# A minibinder against a Novosphingobium HTH iclR-type protein

The target is an HTH iclR-type domain-containing protein from Novosphingobium.

Target sequence: MNSSPELGQVHELPTELVLGRYARLARTVQARRRARRVLLPSGMLVDVAWDLLLHLLAHRGDPAQTSLEALAAAAELSPTVAVRWLSLLQADGLVQFRPSGWELTPSFLPRMIGHFREHYPEAV

Starting binder sequence: MSDKPLEAVFGDIVKAEAAKQGIPYTDSNKPTEEQLEKVIAELEKKYPDPELRKILREKFLPKP

Co-folded model of the target and the binder:
């Protein structure tokens, strides 16, 4: 019985290949959450902070999807409510505004990937 | 109470819209009142949200 697999611990700094894999996973998770929302009335059981962070991971690198318009639509919020949440997330160092749109910060992105690695190990 | 983080985010949004209209908006090159009114009016048109309109008018447009 050997439980010592080689550990790919060189992934402390995400590469574009790793980011692509986790973006695809995030899109799957987002799709499953959206399918659940179709079952329930719109806006019920919404985790706004998570939905915004998830959308930014799922669509990383796509300016059409990281605008305020796209984020507000994805979380089913008015633009003002979306800005209030994004401001809180930015103050906590999770997201940042760039000319190309909103993005996860370099300090938070690896932590979010670590969360997916821990909680969705079979999908990666 | 201060809403500095929120106001800063709205400021960034206003600056991004100004850039789309070709209006420079930096610490060293600020828009005129007329230019800023045009920027804010476009944001109000794009985002028909009464609270957004109130915030933009209170923080970024000159008072009557």
């Amino acid at each position: 019985m050997n439980s010592s697999p080689e550990l790919g611990q060189v992934h402390e700094l995400p590469t574009e290949l790793v980011l692509g894999r986790y973006a695809r996973l995030a899109r799957t998770v987002q799709a499953r959450r959206r399918a659940r929302r179709v079952l329930l009335p719109s806006g019920m059981l919404v985790d706004v902070a998570w939905d915004l962070l998830l959308h930014l991971l799922a669509h990383r690198g796509d300016p059409a999807q990281t605008s305020l318009e796209a984020l507000a639509a994805a979380a089913e919020l008015s633009p003002t409510v979306a800005v209030r949440w994004l401001s809180l997330l930015q103050a906590d160092g999770l997201v940042q505004f760039r000319p190309s749109g909103w993005e996860l910060t370099p300090s938070f992105l690896p932590r979010m990937i670590g969360h997916f690695r821990e909680h969705y190990p079979e999908a990666v | 109470m201060s809403d500095k983080p929120l106001e800063a985010v709205f400021g960034d949004i206003v600056k991004a819209e100004a850039a789309k209209q070709g209006i420079p908006y930096t610490d060293s090159n600020k828009p005129t009142e007329e230019q800023l009114e045009k920027v804010i009016a476009e944001l109000e048109k794009k985002y028909p949200d009464p609270e957004l309109r109130k915030i933009l008018r209170e923080k970024f447009l000159p008072k009557p």

All structures and binding outcomes described here come from computational prediction, and none has been measured.

## The binder's first helix and positions beyond it

The first mutant combines A16S, in the binder's first helix, with Y47K, in a loop, and is predicted to be damaging. Neither it nor the starting design settles convincingly on the target, so no contact explains the difference. The starting design remains the template, the best design so far, on which each mutant is built.

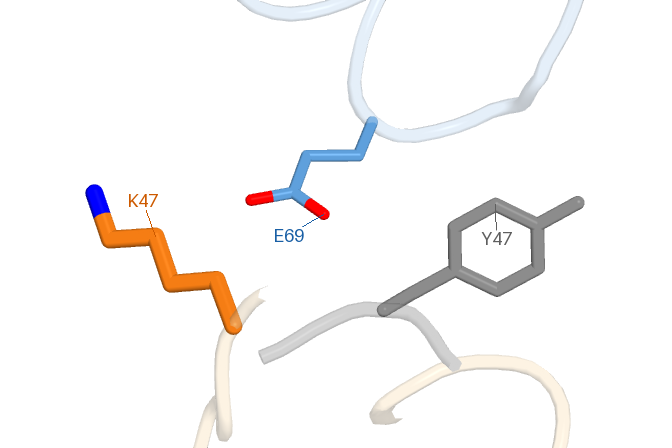
Y47K near target E69, with the old binder overlaid on the new pose, the old side chain gray, the new one orange and target residues blue. Throughout, dashed lines are the polar contacts of just the one model drawn; only those that persist from model to model count as bonds in the text.

With F10L, D12Y and A16K, all in the first helix, the modelled interaction gets weaker. The helix trades an acid for an aromatic ring and gains a positive charge, but its placement stays uncertain.

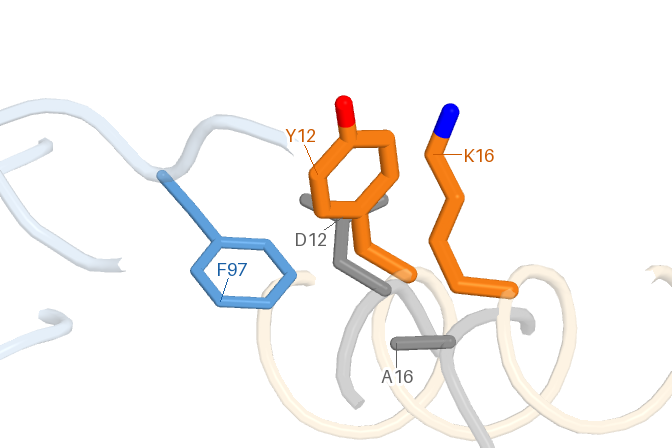
D12Y and A16K with target F97.

F10R and D12M, joined by K46Y in the second helix, are also predicted to be damaging. Arginine puts a charge where a hydrophobic ring stood, though there is no reliable pose in which to judge its effect.

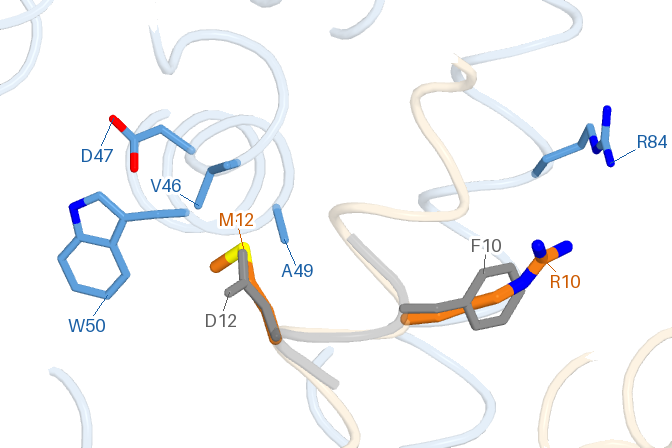
D12M and F10R with target D47, W50 and R84, the old binder overlaid on the new pose.

Combining I13Q in the first helix, Y47M in the loop and E51L in the third helix weakens the modelled interaction. Position 13 becomes polar and position 51 hydrophobic, and no definite binding mode emerges.

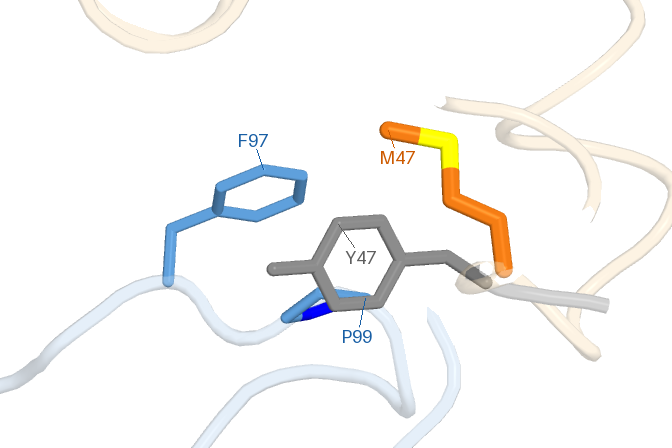
Y47M with target F97 and P99, the old binder overlaid on the new pose.

For P5R and I13V in the first helix, with L43I in the second, the prediction is again a loss. Two hydrophobic residues change only modestly while a compact proline becomes a long cation, and the docking remains unresolved.

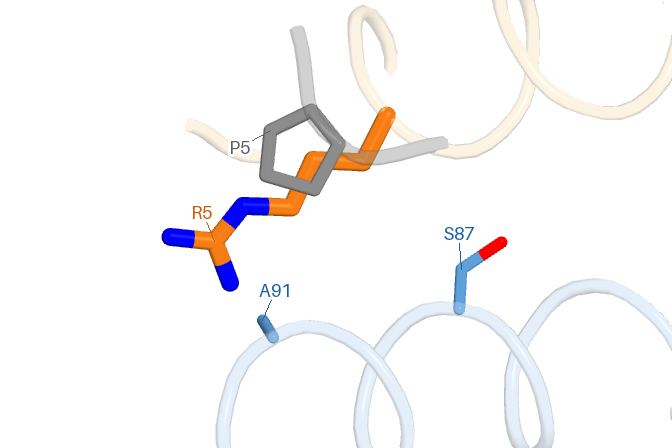
P5R with target S87 and A91.

The pair F10W and D12F is predicted to be damaging. Added aromatic bulk on the first helix is not enough to give the binder a defined seat.

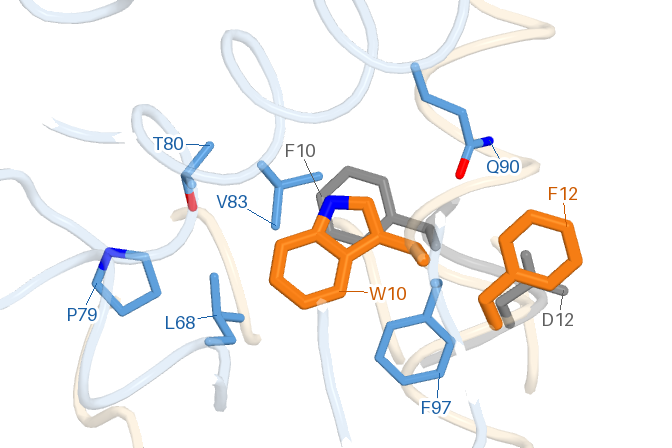
F10W and D12F with target V83, Q90 and F97.

When V9T and F10K are combined with Y47F, the modelled interaction weakens. The first helix becomes more polar and the loop tyrosine loses its hydroxyl, with no dependable contacts to show which matters.

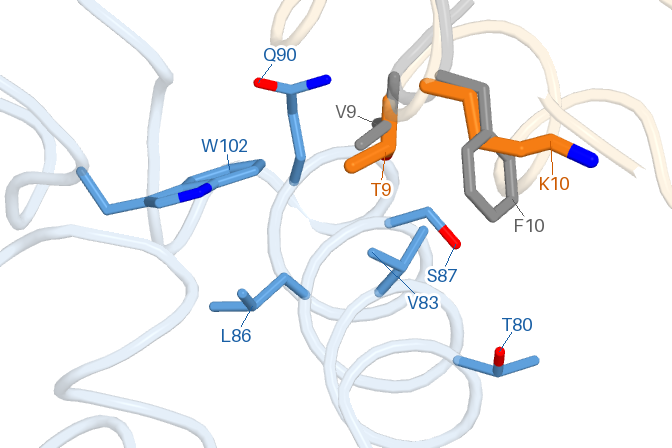
V9T and F10K with target V83, S87 and W102.

L6E, V9L and D12E together are predicted to be damaging. They add an acid to the first helix and lengthen two of its side chains, yet the pose is still uncertain and the template stays unchanged.

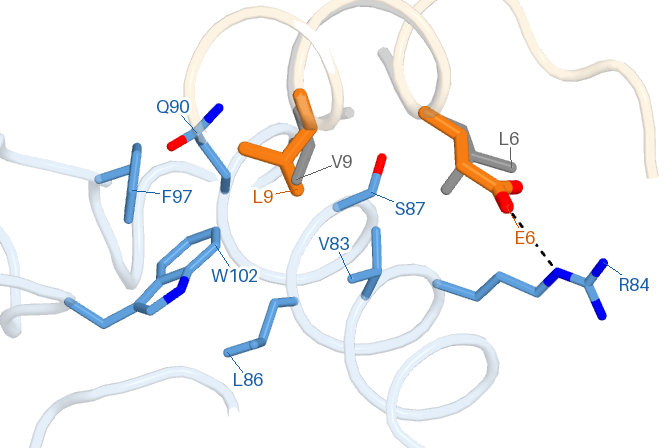
V9L and L6E with target V83, R84, S87 and W102.

## The first helix and target V83, Q90 and F97

F10L with D12E is predicted to be strongly advantageous. Where the template had no reliable placement, the mutant adopts a well-defined one. Binder L10 packs against V83 on a target helix, while binder E12 hydrogen-bonds to target Q90 and lies against F97 on a target strand.

Leucine may fit beside the valine more easily than a rigid phenyl ring does. Glutamate's extra methylene plausibly gives it the reach to meet the glutamine while covering part of the aromatic ring. Each substitution has already appeared in a mutant that fared worse, with different partners, so neither can be credited alone. Both are carried into the new template.

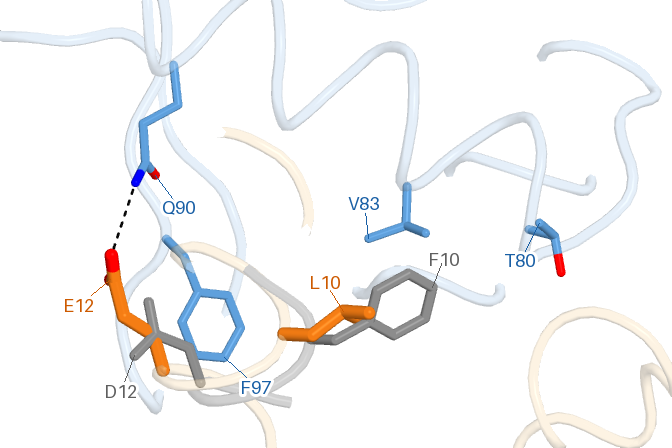
D12E and F10L with target T80, V83, Q90 and F97.

Adding A8K, V14L and K15R, all in the first helix, makes the modelled interaction stronger. None of the original residues touches the target consistently, and afterwards only K8 does, just grazing target Q90. The contacts explain little of this gain. Leucine favors a helix more than valine does, so a steadier binder is one possible reason. All three substitutions join the template.

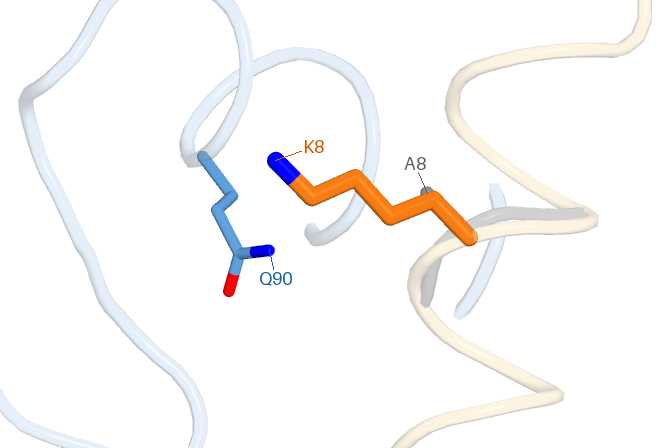
A8K with target Q90.

L10Y with I13W is predicted to be damaging. Y10 still rests on target V83, but whereas I13 packed against target F97, W13 lies against target L68, E69 and P79 and hydrogen-bonds to E69.

The whole binder shifts. Its V9 gains contact with target V83 and its K20 forms a salt bridge with target E69, but its E17 comes close to that same negative charge. Meanwhile, binder P5 leaves target S87 and A91, and the hydrogen bond from binder E12 to target Q90 disappears. The larger rings seem to push the helix into a less favorable position, despite the new contacts, and they are not kept.

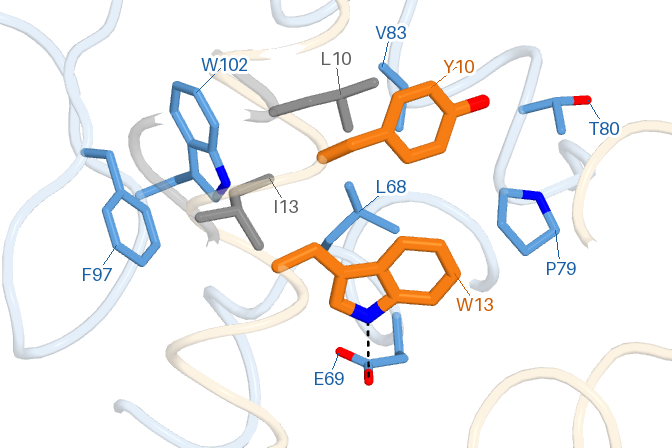
I13W and L10Y with target L68, E69, P79, V83 and F97.

## The binder's loop and third helix around target P79 and T80

With P5E and I13L in the first helix and L52D in the third, the modelled interaction gets much weaker. In the template, P5 packs against target S87 and A91, I13 meets target F97, and the backbone of L52 hydrogen-bonds to target T80. The mutant has no reliable pose. A glutamate may suit the small serine and alanine surface poorly, and aspartate may unsettle the helix that positions the backbone bond, but the effects cannot be separated.

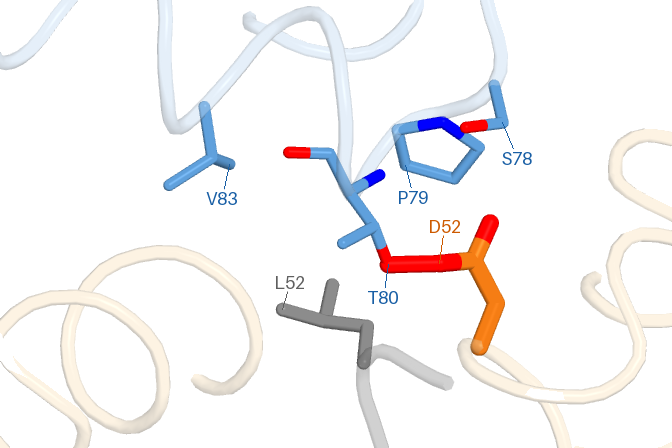
L52D with target S78, P79, T80 and V83.

P5R, I13A and E51D are predicted to be severely damaging, and the binder's placement becomes uncertain. Once more a charged residue replaces the proline beside target S87 and A91. Alanine offers less surface to target F97 than isoleucine, and aspartate shortens the side chain that lay against target T80. Thinner packing at both ends of the interface is a plausible cause.

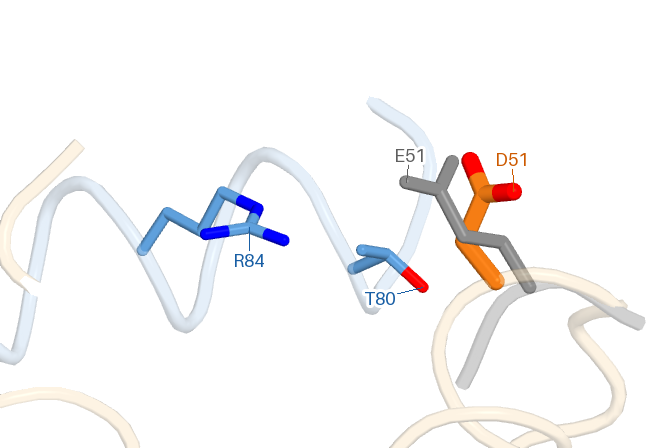
E51D with target T80 and R84, the mutant overlaid on the template's pose.

K46D with L52I sharply weakens the modelled interaction. In the template, K46 of the second helix only brushes target E69, and L52 bonds to target T80 through its backbone. The mutant loses this defined arrangement. Charge reversal could bring repulsion from E69, while isoleucine, branched close to the main chain, could disturb the backbone geometry. Either or both may be responsible.

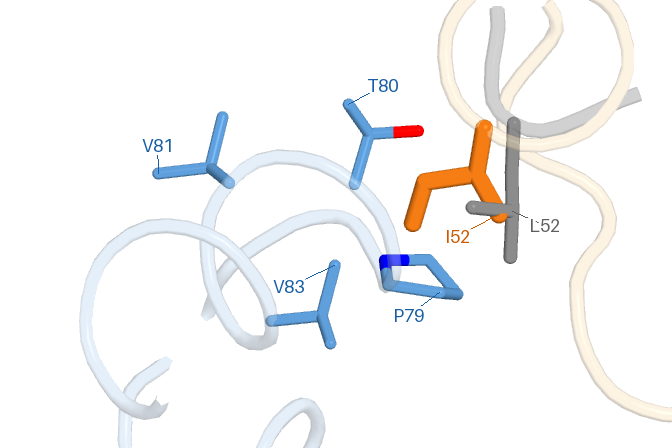
L52I with target P79, T80, V81 and V83, the mutant overlaid on the template's pose.

For Y47E, D49N and E51L, the prediction is a large loss, with no convincing pose left. The template's Y47 spreads across target L68, E69 and P79. Its neighbor in the loop, D49, packs against target P79 and hydrogen-bonds to both the backbone and side chain of T80, the residue that binder E51 also touches.

Glutamate at position 47 removes the ring and would set an acid beside target E69. Asparagine keeps roughly the shape of aspartate but lacks its charge, which may weaken the bonds to T80.

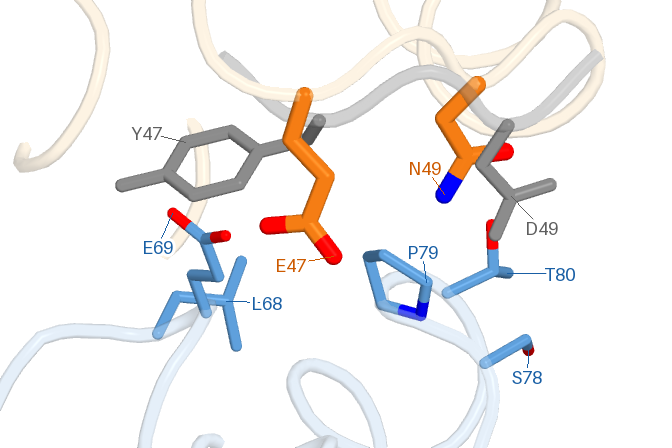
D49N and Y47E with target L68, E69, P79 and T80, the mutant overlaid on the template's pose.

## The interface around target R84

D3S, D49W and E51L together are predicted to be highly damaging, again leaving the placement unresolved. Serine cannot reproduce the salt bridge between D3, in the binder's N-terminal loop, and target R84. Tryptophan is far bulkier than aspartate and cannot accept hydrogen bonds from target T80 in the same way. E51L also alters a contact with T80, but it is never tested alone, so its share is unknown.

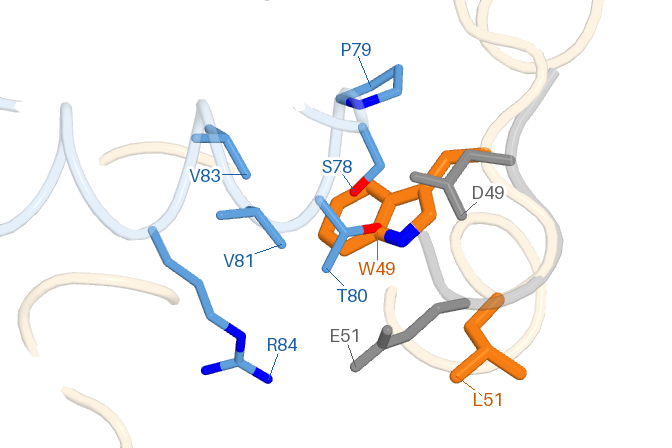
D49W and E51L with target P79, T80 and R84, the mutant overlaid on the template's pose.

With D3S, E12L and I55F, the modelled interaction gets weaker. S3 loses the salt bridge to target R84, and L12 keeps the packing against target F97 but gives up the hydrogen bond to Q90. In the third helix, I55 lightly touched target T80 and R84, whereas F55 makes no lasting contact. The missing polar interactions probably contribute to the decline.

Since a pose survives here, D3S by itself seems unlikely to explain the previous mutant's larger loss. The template is retained.

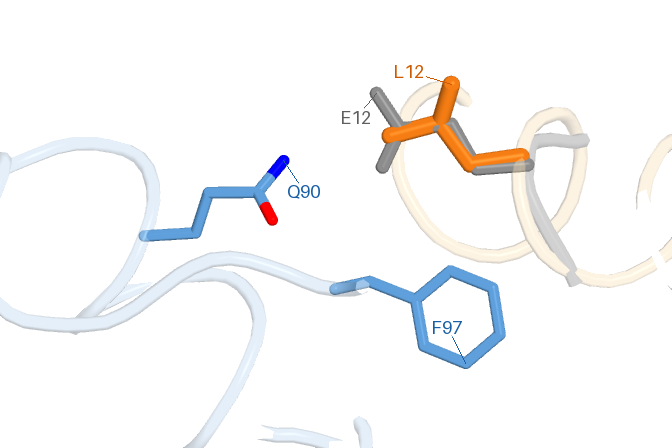
E12L with target Q90 and F97.

## What the target asks of a binder

The best design carries A8K, F10L, D12E, V14L and K15R. It has a confidently modelled interface and is predicted to bind far better than the starting design.

Final binder sequence: MSDKPLEKVLGEILRAEAAKQGIPYTDSNKPTEEQLEKVIAELEKKYPDPELRKILREKFLPKP

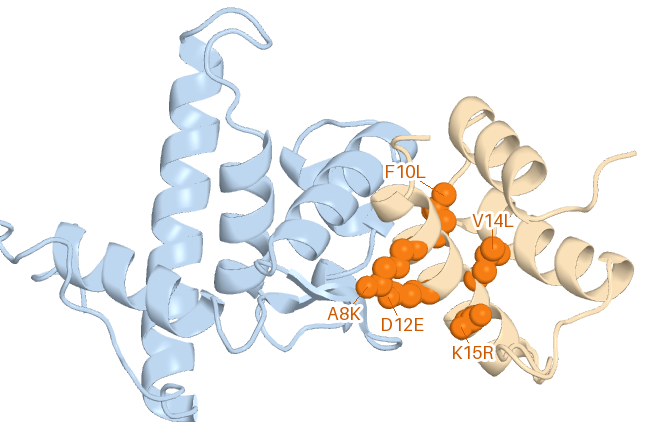
The final complex, with the target pale blue, the binder pale orange and side chains that differ from the start shown as orange spheres.

The predictions favor a first helix that presents small to medium nonpolar side chains. Binder P5 meets target S87 and A91, L6 meets V83 and R84, V9 meets S87 and W102, and L10 meets V83. Binder I13 and A16 cover target F97, with A16 also reaching P99. Acids complete this side: binder D3 pairs with target R84, and binder E12 bonds to target Q90 while packing against F97.

On the other side, the predictions favor an aromatic residue at binder position 47, against target L68, E69 and P79. They also favor keeping binder D49, E51 and L52 around target T80, with the aspartate and the leucine backbone supplying hydrogen bonds.

Because every mutant combines substitutions, the cautions are inferences. The predictions argue against large rings at binder positions 10 and 13, a charge at 5, acids at 46 or 47 near target E69, loss of the acids at 3 and 12, and changes to the residues that hold target T80.